Side-chain changes in a minibinder against a SIS domain-containing protein

A site built largely from loops poses a chemical problem: its hydroxyls, amides and exposed backbone groups are well served by water, and a binder must compensate for the water it displaces. The site on this target, a SIS domain-containing protein, was of that kind, with a few nonpolar groups among the polar ones. Every structure and effect described here was predicted, and none rests on a binding measurement.

Target sequence: MDTKDVLSKILTEISAQVSSINEEQLSQFKNAIIAAQHIFLAGTGRSGLMIGAFANRLMHLGLNVSLITEISKPRANVGDLLILGSSSGETKSLIAYANQAKALGVKIILFTTNSNSSLAKLADNIVAIPIKVLELNQPMGSTFEQLSLLTYDSIVYSLMTELQQTPELMKNRHANIE

Starting minibinder, 71 residues: SGFREDHYALLDEVEANPGLTDEQIKDKLLAVALGGTDEEEVINALYQFYEEFPYLDMVATEVYRKYLAAQ

Backbone model:
């Protein structure tokens, strides 16, 4: 199978999952982002890379964001938001962050495939990404990571209108020391 | 003991025993998965196994496909 055929198959399999994503959960997620004073984000491994891409775009929208791993992140307070990405919802380090956030009154939103997980029980809201049986033999987690990135980008696109963010406004926030 | 206990015991065993081969881990993970009665719970456990041991992603993938083929 040629690489371009594999790409087409990945896109087909991801596209088949879209109808299973709950629009009300996405709406609640967007509303929490808009309401937050500061947004903290965390994920591990490749899920963490996708969360990093999301954080970067949220910053372009003019939102106050920090990855949990950033040394320069501010103090968390009531009115802040913690966004977590974890396919299993059982990632130990993220559970530790969620417990700390909960003790501080920080709102928690989780992107996951498992609505019955430990993280899901700690979260105020969940975006469930149900993964159906797939034909491609990708490394475990690949489909969740791929669909999460595209869902994050779709949320950003939707927020551009709601936050009145023009391409010029976003351009002026891009990093220019690189 | 139950599926959840067997799953968490396997996570501990793999962490504690770096000498286990991929084939040994695959056999153990499949045995735990086949002991599960709730497909969604088993799939979530395989995702957790991957997240705990990212370098065993293809071991988890092979077990996932073998488990589904047995359903």
């Amino acid at each position: 199978m040629d690489t371009k055929d594999v790409l087409s198959k990945i896109l087909t399999e991801i596209s088949a999952q879209v109808s299973s994503i709950n629009e009300e959960q996405l709406s609640q997620f967007k509303n929490a982002i808009i309401a937050a004073q500061h947004i903290f984000l965390a994920g591990t491994g490749r899920s963490g890379l996708m969360i990093g891409a999301f954080a970067n775009r949220l910053m372009h929208l003019g939102l106050n964001v920090s990855l949990i791993t950033e040394i320069s992140k501010p103090r968390a307070n009531v009115g802040d938001l913690l966004i977590l990405g974890s396919s299993s919802g059982e990632t130990k380090s993220l559970i530790a962050y969620a417990n700390q956030a909960k003790a501080l009154g920080v709102k928690i939103i989780l992107f996951t495939t498992n609505s019955n997980s430990s993280l899901a029980k700690l979260a105020d809201n969940i975006v469930a990404i149900p993964i159906k049986v797939l034909e491609l033999n990708q490394p475990m987690g690949s489909t969740f990571e791929q669909l999460s990135l595209l869902t994050y980008d779709s949320i950003v696109y939707s927020l551009m209108t709601e936050l009145q963010q023009t391409p010029e406004l976003m351009k002026n926030r891009h990093a220019n020391i690189e | 003991s139950g599926f959840r206990e067997d799953h968490y015991a396997l996570l501990d065993e793999v962490e504690a025993n770096p000498g286990l081969t991929d084939e040994q881990i695959k056999d153990k993970l499949l045995a735990v998965a086949l002991g599960g009665t709730d497909e969604e719970e088993v799939i979530n456990a395989l995702y957790q196994f991957y997240e705990e041991f990212p370098y065993l992603d293809m071991v988890a993938t092979e077990v996932y496909r073998k488990y589904l083929a047995a359903q």

Each round mutated the current lead, initially the starting design, and was compared with it. Mutations always refer to the binder and were carried forward only where stated.

Round 1 combined E52D in helix 3 with Y64R in helix 4, and predicted binding was essentially unchanged. The shorter acid exchanged a salt bridge with target K92 for packing and a backbone hydrogen bond to that residue, while binder D12 and E15 took up salt bridges to it. Where tyrosine had only grazed the target, arginine hydrogen-bonded to the Q138 backbone and lay against M140. Contacts lost at binder E51, D57 and T61 may have offset these gains.

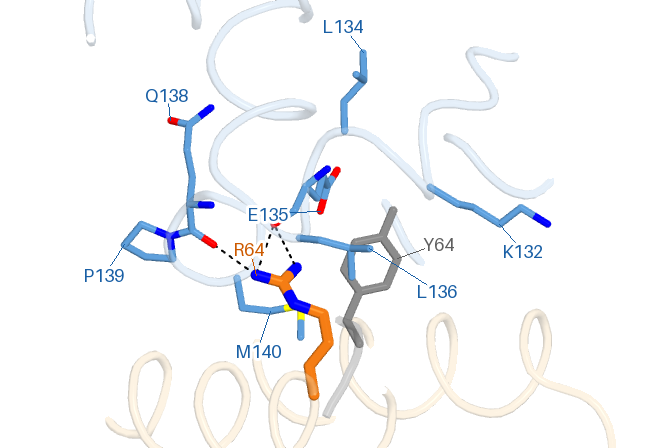
Y64R near target Q138, P139 and M140, with the old side chain in gray, the new one in orange and target residues in blue. The close-ups each come from a single predicted structure, whose polar contacts are dashed; the text counts only contacts that most of the models share.

Round 2 introduced N44V and E51V in helix 3, and the variant was predicted to bind worse. It could not be placed reliably on the target. In the current lead, N44 hydrogen-bonded to target N114, and E51 to target S86, S87, S88 and T91. Valine side chains cannot make such bonds, although either mutation could have been responsible.

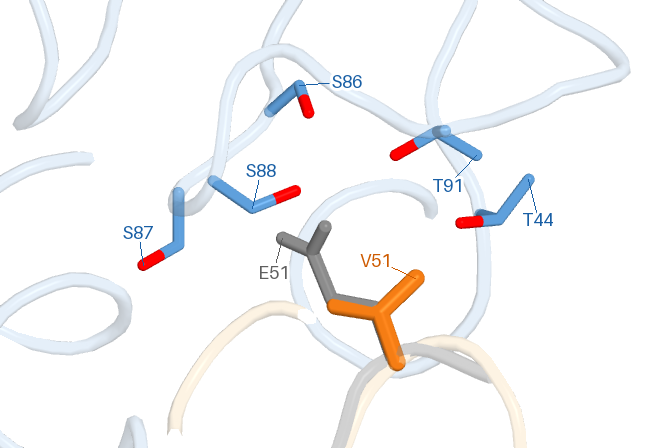
E51V beside target S86, S87, S88 and T91.

Round 3 paired Y47M in helix 3 with Y64R. By the model, this design was far more likely to bind, and it became the current lead. Methionine kept the tyrosine's contacts with target S87, S88 and M140 and added G141, perhaps because a flexible chain fitted between the loops better than a rigid ring. R64 hydrogen-bonded to target N137 and the Q138 backbone. Binder N44 also reached the target S88 backbone, and binder D12 replaced E52 in the salt bridge to target K92. The contrast with round 1 pointed toward methionine but did not isolate it.

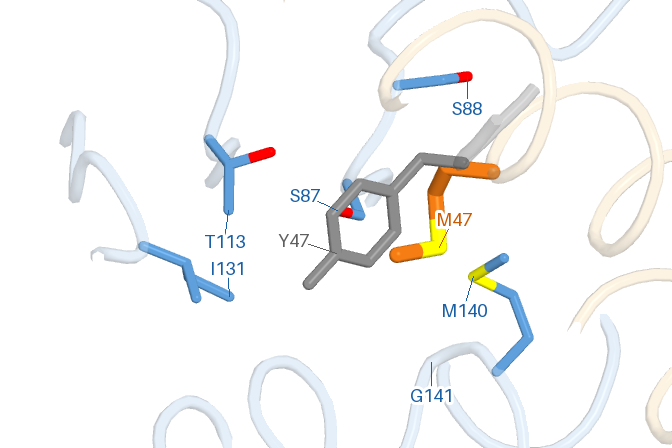
Y47M among target S87, S88, M140 and G141.

In round 4, N44Y alone made predicted binding much worse. Asparagine had bridged target N114 and the S88 backbone with hydrogen bonds. Tyrosine still touched N114 but left S88, bonding to the target T113 backbone instead. The short amide apparently suited this gap better.

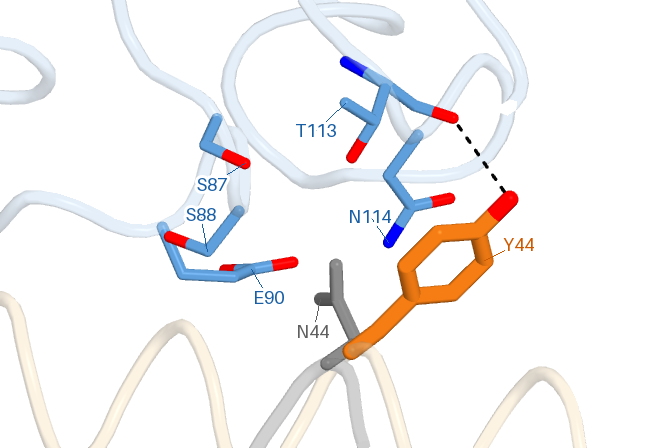
N44Y near target S88, T113 and N114.

Round 5 tested M47Q with R64H, leaving the design far less likely to bind, by the model. Glutamine, similar to methionine in size but polar, lost contact with target G141. Histidine stayed against target M140 without arginine's hydrogen bonds to N137 and Q138, probably for lack of reach. The two costs could not be separated.

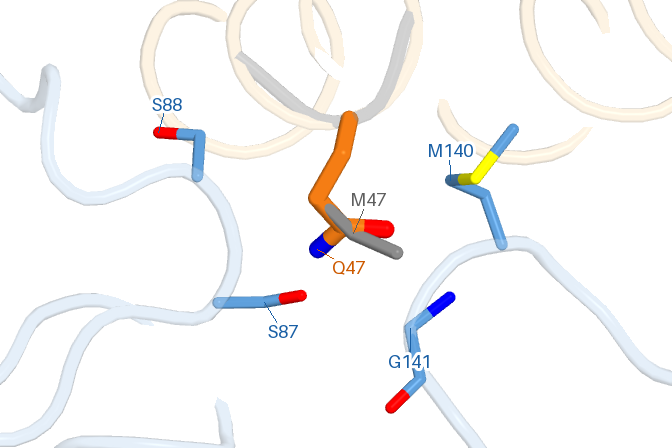
M47Q with target S87, S88, M140 and G141.

Round 6 made D12E in helix 1 together with E51A, and the result was predicted to bind far worse. No dependable bound arrangement emerged. Alanine removed the carboxylate held by the target's serine-rich loop, a likelier cause than D12E, which kept the charge that had paired with target K92.

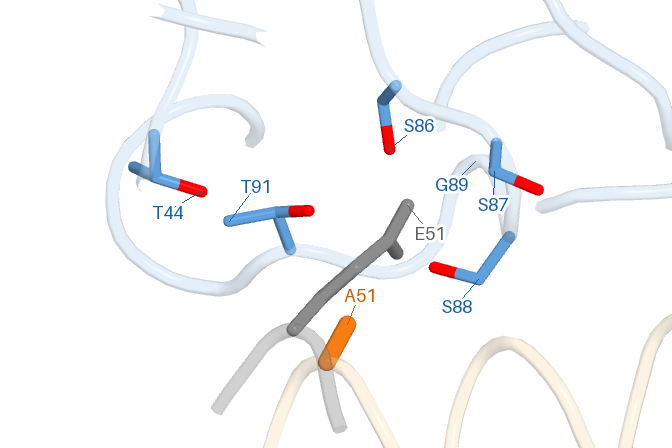
E51A beside target S86, S87, S88 and T91.

With L11H and D12V, both in helix 1, the round 7 variant was less likely to bind, by the model. L11 had only brushed target K92, whereas D12 had formed a salt bridge with it, and neither replacement held a lasting contact. Hydrogen bonds from binder Q48 to target E90 and from binder E51 to target S86 also disappeared. Loss of the charge pair was a plausible, unproven cause.

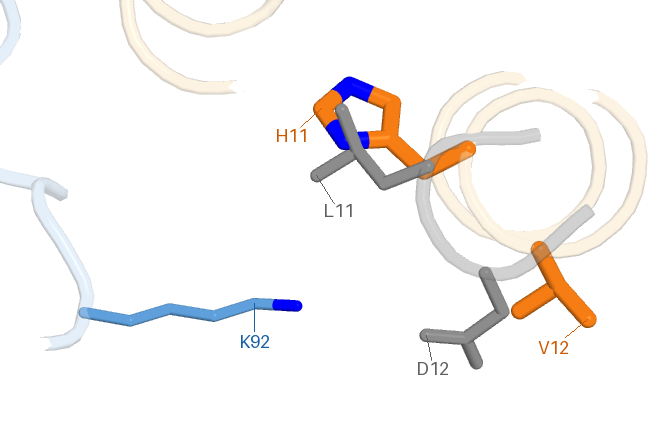
D12V and L11H near target K92.

Round 8 placed T61Y in helix 4 and gave worse predicted binding. Threonine had rested against target P139 and hydrogen-bonded to the M140 backbone. Tyrosine spread across target N137, Q138 and P139 and bonded to the N137 backbone, while binder Y50 lost contact with target G141. The wider contact seemingly did not repay the lost bond to M140.

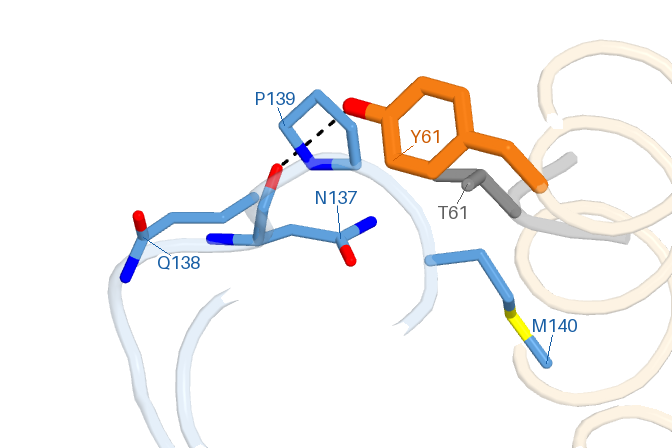
T61Y along target N137, Q138, P139 and M140.

Round 9 combined the reversion M47Y with K66E in helix 4, and the design was predicted to bind worse. Tyrosine touched the same target residues as methionine, and position 66 had no stable contact before or after. Binder L46 and E51 gained contacts, but N44 lost target S88 and D12 lost its salt bridge. The ring may have shifted the binder's seating, though an effect of the charge reversal could not be excluded.

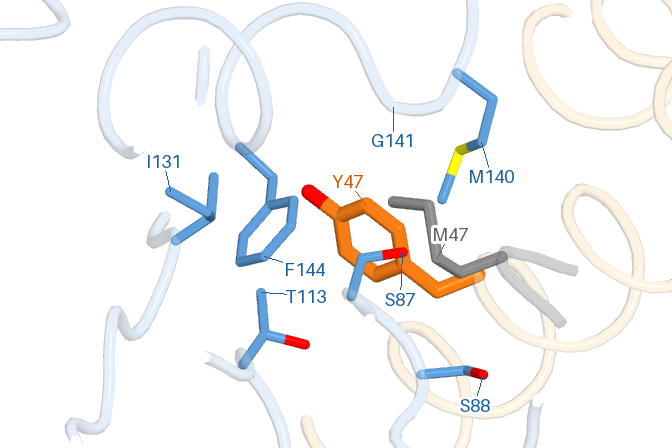
M47Y among target S87, S88, M140 and G141.

Round 10 made the single mutation E51T. By the model, binding became far less likely, and the binder's position on the target was uncertain. Glutamate had hydrogen-bonded to target S86, S88 and T91 and to the S87 and S88 backbone. Loops lined with hydroxyls and backbone NH groups often cradle anions, and threonine presumably lacked both the charge and the length for this one.

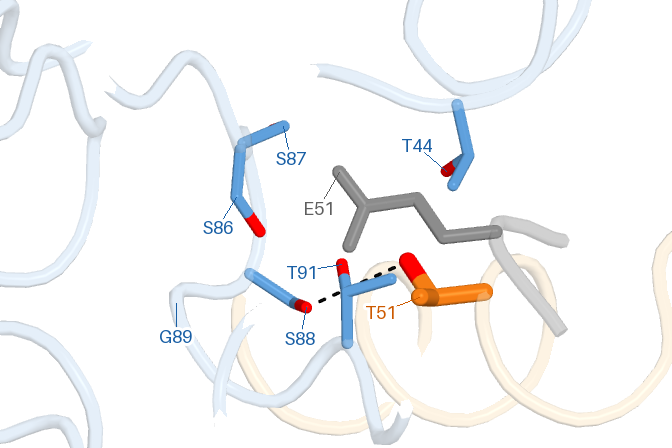
E51T beside target S86, S87, S88 and T91.

Q48R and E51L, both in helix 3, were tried in round 11 and were predicted to make binding much worse. The complex could not be modelled with confidence. Leucine offered nothing to the loop's hydrogen-bond donors, and arginine may also have disturbed the bond from binder Q48 to the target E90 backbone.

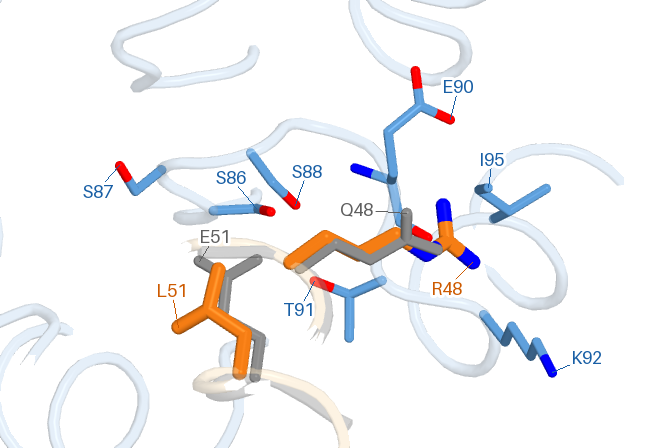
E51L and Q48R, laid onto the earlier design's pose, near target S86, S88, E90 and T91.

Round 12 brought N44L and Y50T into helix 3, and the variant was less likely to bind, by the model. Leucine touched target T113 and N114 without asparagine's hydrogen bonds. Threonine kept contact with target M140 but lost the tyrosine's contact with G141 and its bond to E145. Binder M47 also drew away from target S87 and S88, and the D12 salt bridge broke, suggesting a wider loosening.

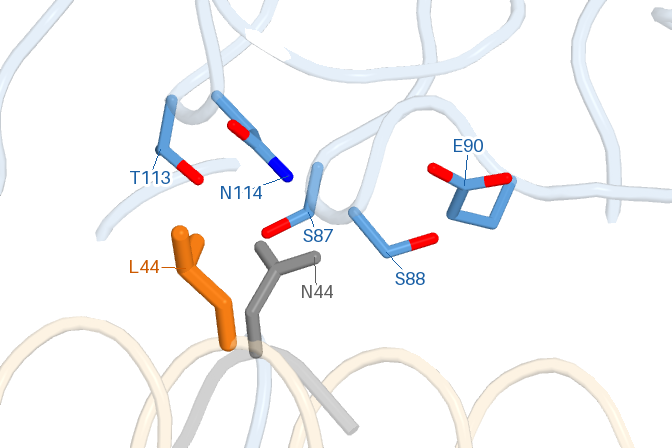
N44L near target S88, T113 and N114.

Round 13 tested E52D alone. The design was predicted to bind better and became the current lead. Both acids lay against target K92 and hydrogen-bonded to its backbone, and the only new contact was packing between binder E51 and target T91. The shorter side chain may have let its neighbour settle more closely. In round 1, alongside Y64R and with tyrosine at position 47, the same mutation had brought no net gain.

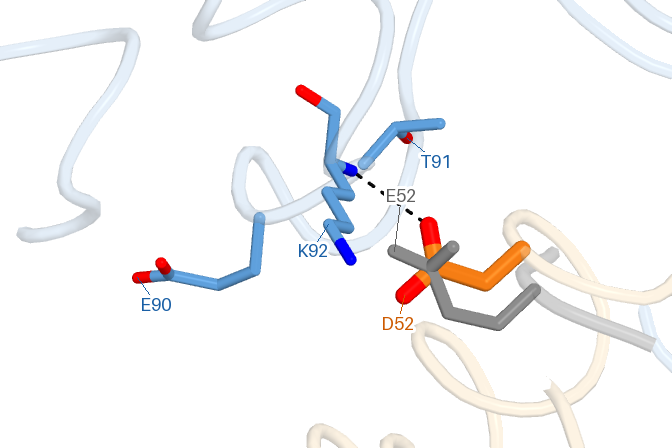
E52D beside target E90, T91 and K92.

In round 14, Q24E in helix 2 and M47W together gave far worse predicted binding. No trustworthy placement was found. Q24 had made no persistent target contact, so the likelier cause was tryptophan's bulk in the space methionine had occupied between target S87, S88, M140 and G141.

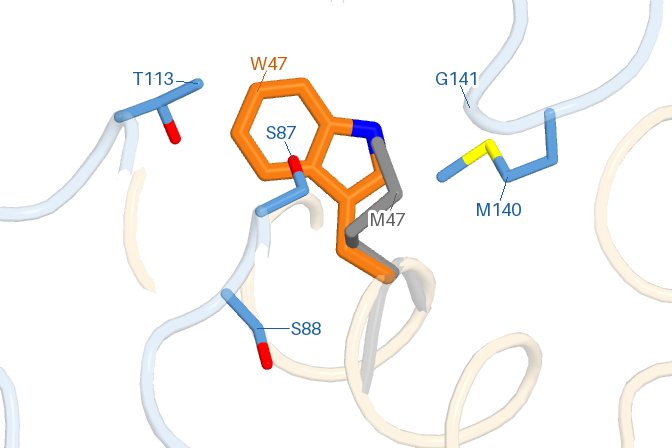
M47W among target S87, S88, M140 and G141.

Round 15 combined H7F in helix 1 with Y55D in a loop. The variant was more likely to bind, by the model, and both mutations were kept. Neither position engaged the target consistently before or after, so the contacts did not explain the gain.

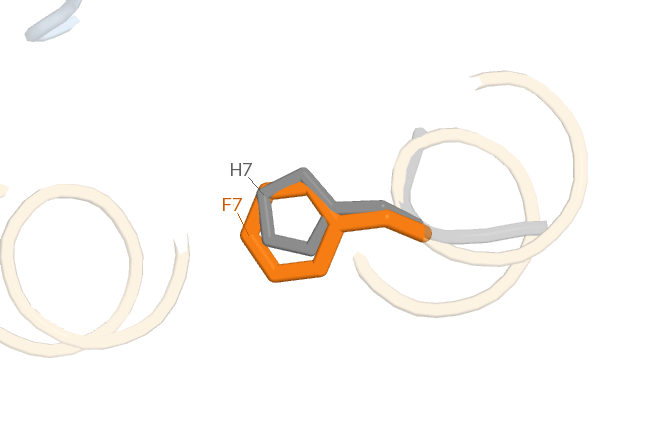
H7F, with no target residue close enough to be drawn.

The best design overall carried H7F, Y47M, E52D, Y55D and Y64R, and was predicted to bind far better than the starting design, with a confidently modelled interface.

Final sequence: SGFREDFYALLDEVEANPGLTDEQIKDKLLAVALGGTDEEEVINALMQFYEDFPDLDMVATEVRRKYLAAQ

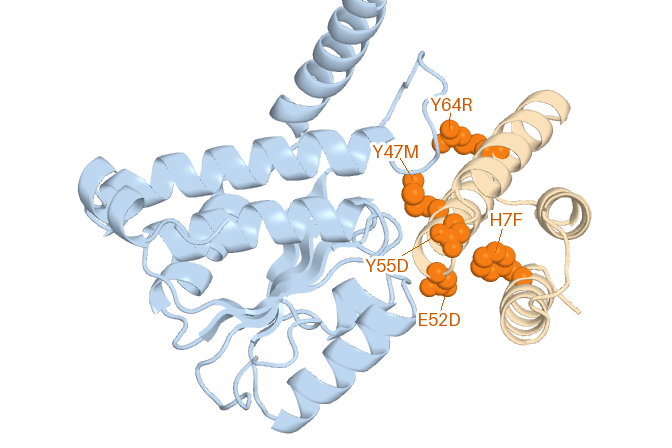
The whole final complex, with the target in pale blue, the binder in pale orange and side chains that differ from the start as orange spheres.

The predictions favored a binder that used helices 3 and 4 to engage two target loops. At the loop from target S86 to T91, they favored glutamate at binder position 51, as every variant lacking it fared worse. Around it, they favored asparagine at 44 to bridge target S88 and N114, and aspartates at 12 and 52 beside target K92. Binder Q48 bonded to the target E90 backbone but was never varied alone.

Between the loops, the favored designs had a flexible, nonpolar methionine at binder position 47. Along target N137 to G141, they had a small hydroxyl-bearing threonine at 61, a long hydrogen-bond donor in arginine at 64, and tyrosine at 50, which also reached target E145. Support for positions 12, 47, 50 and 64 came only from paired mutations. The predictions argued against removing the carboxylate at 51, replacing hydrogen-bonding interface side chains with aliphatic ones, and placing large aromatic rings at 44, 47 or 61.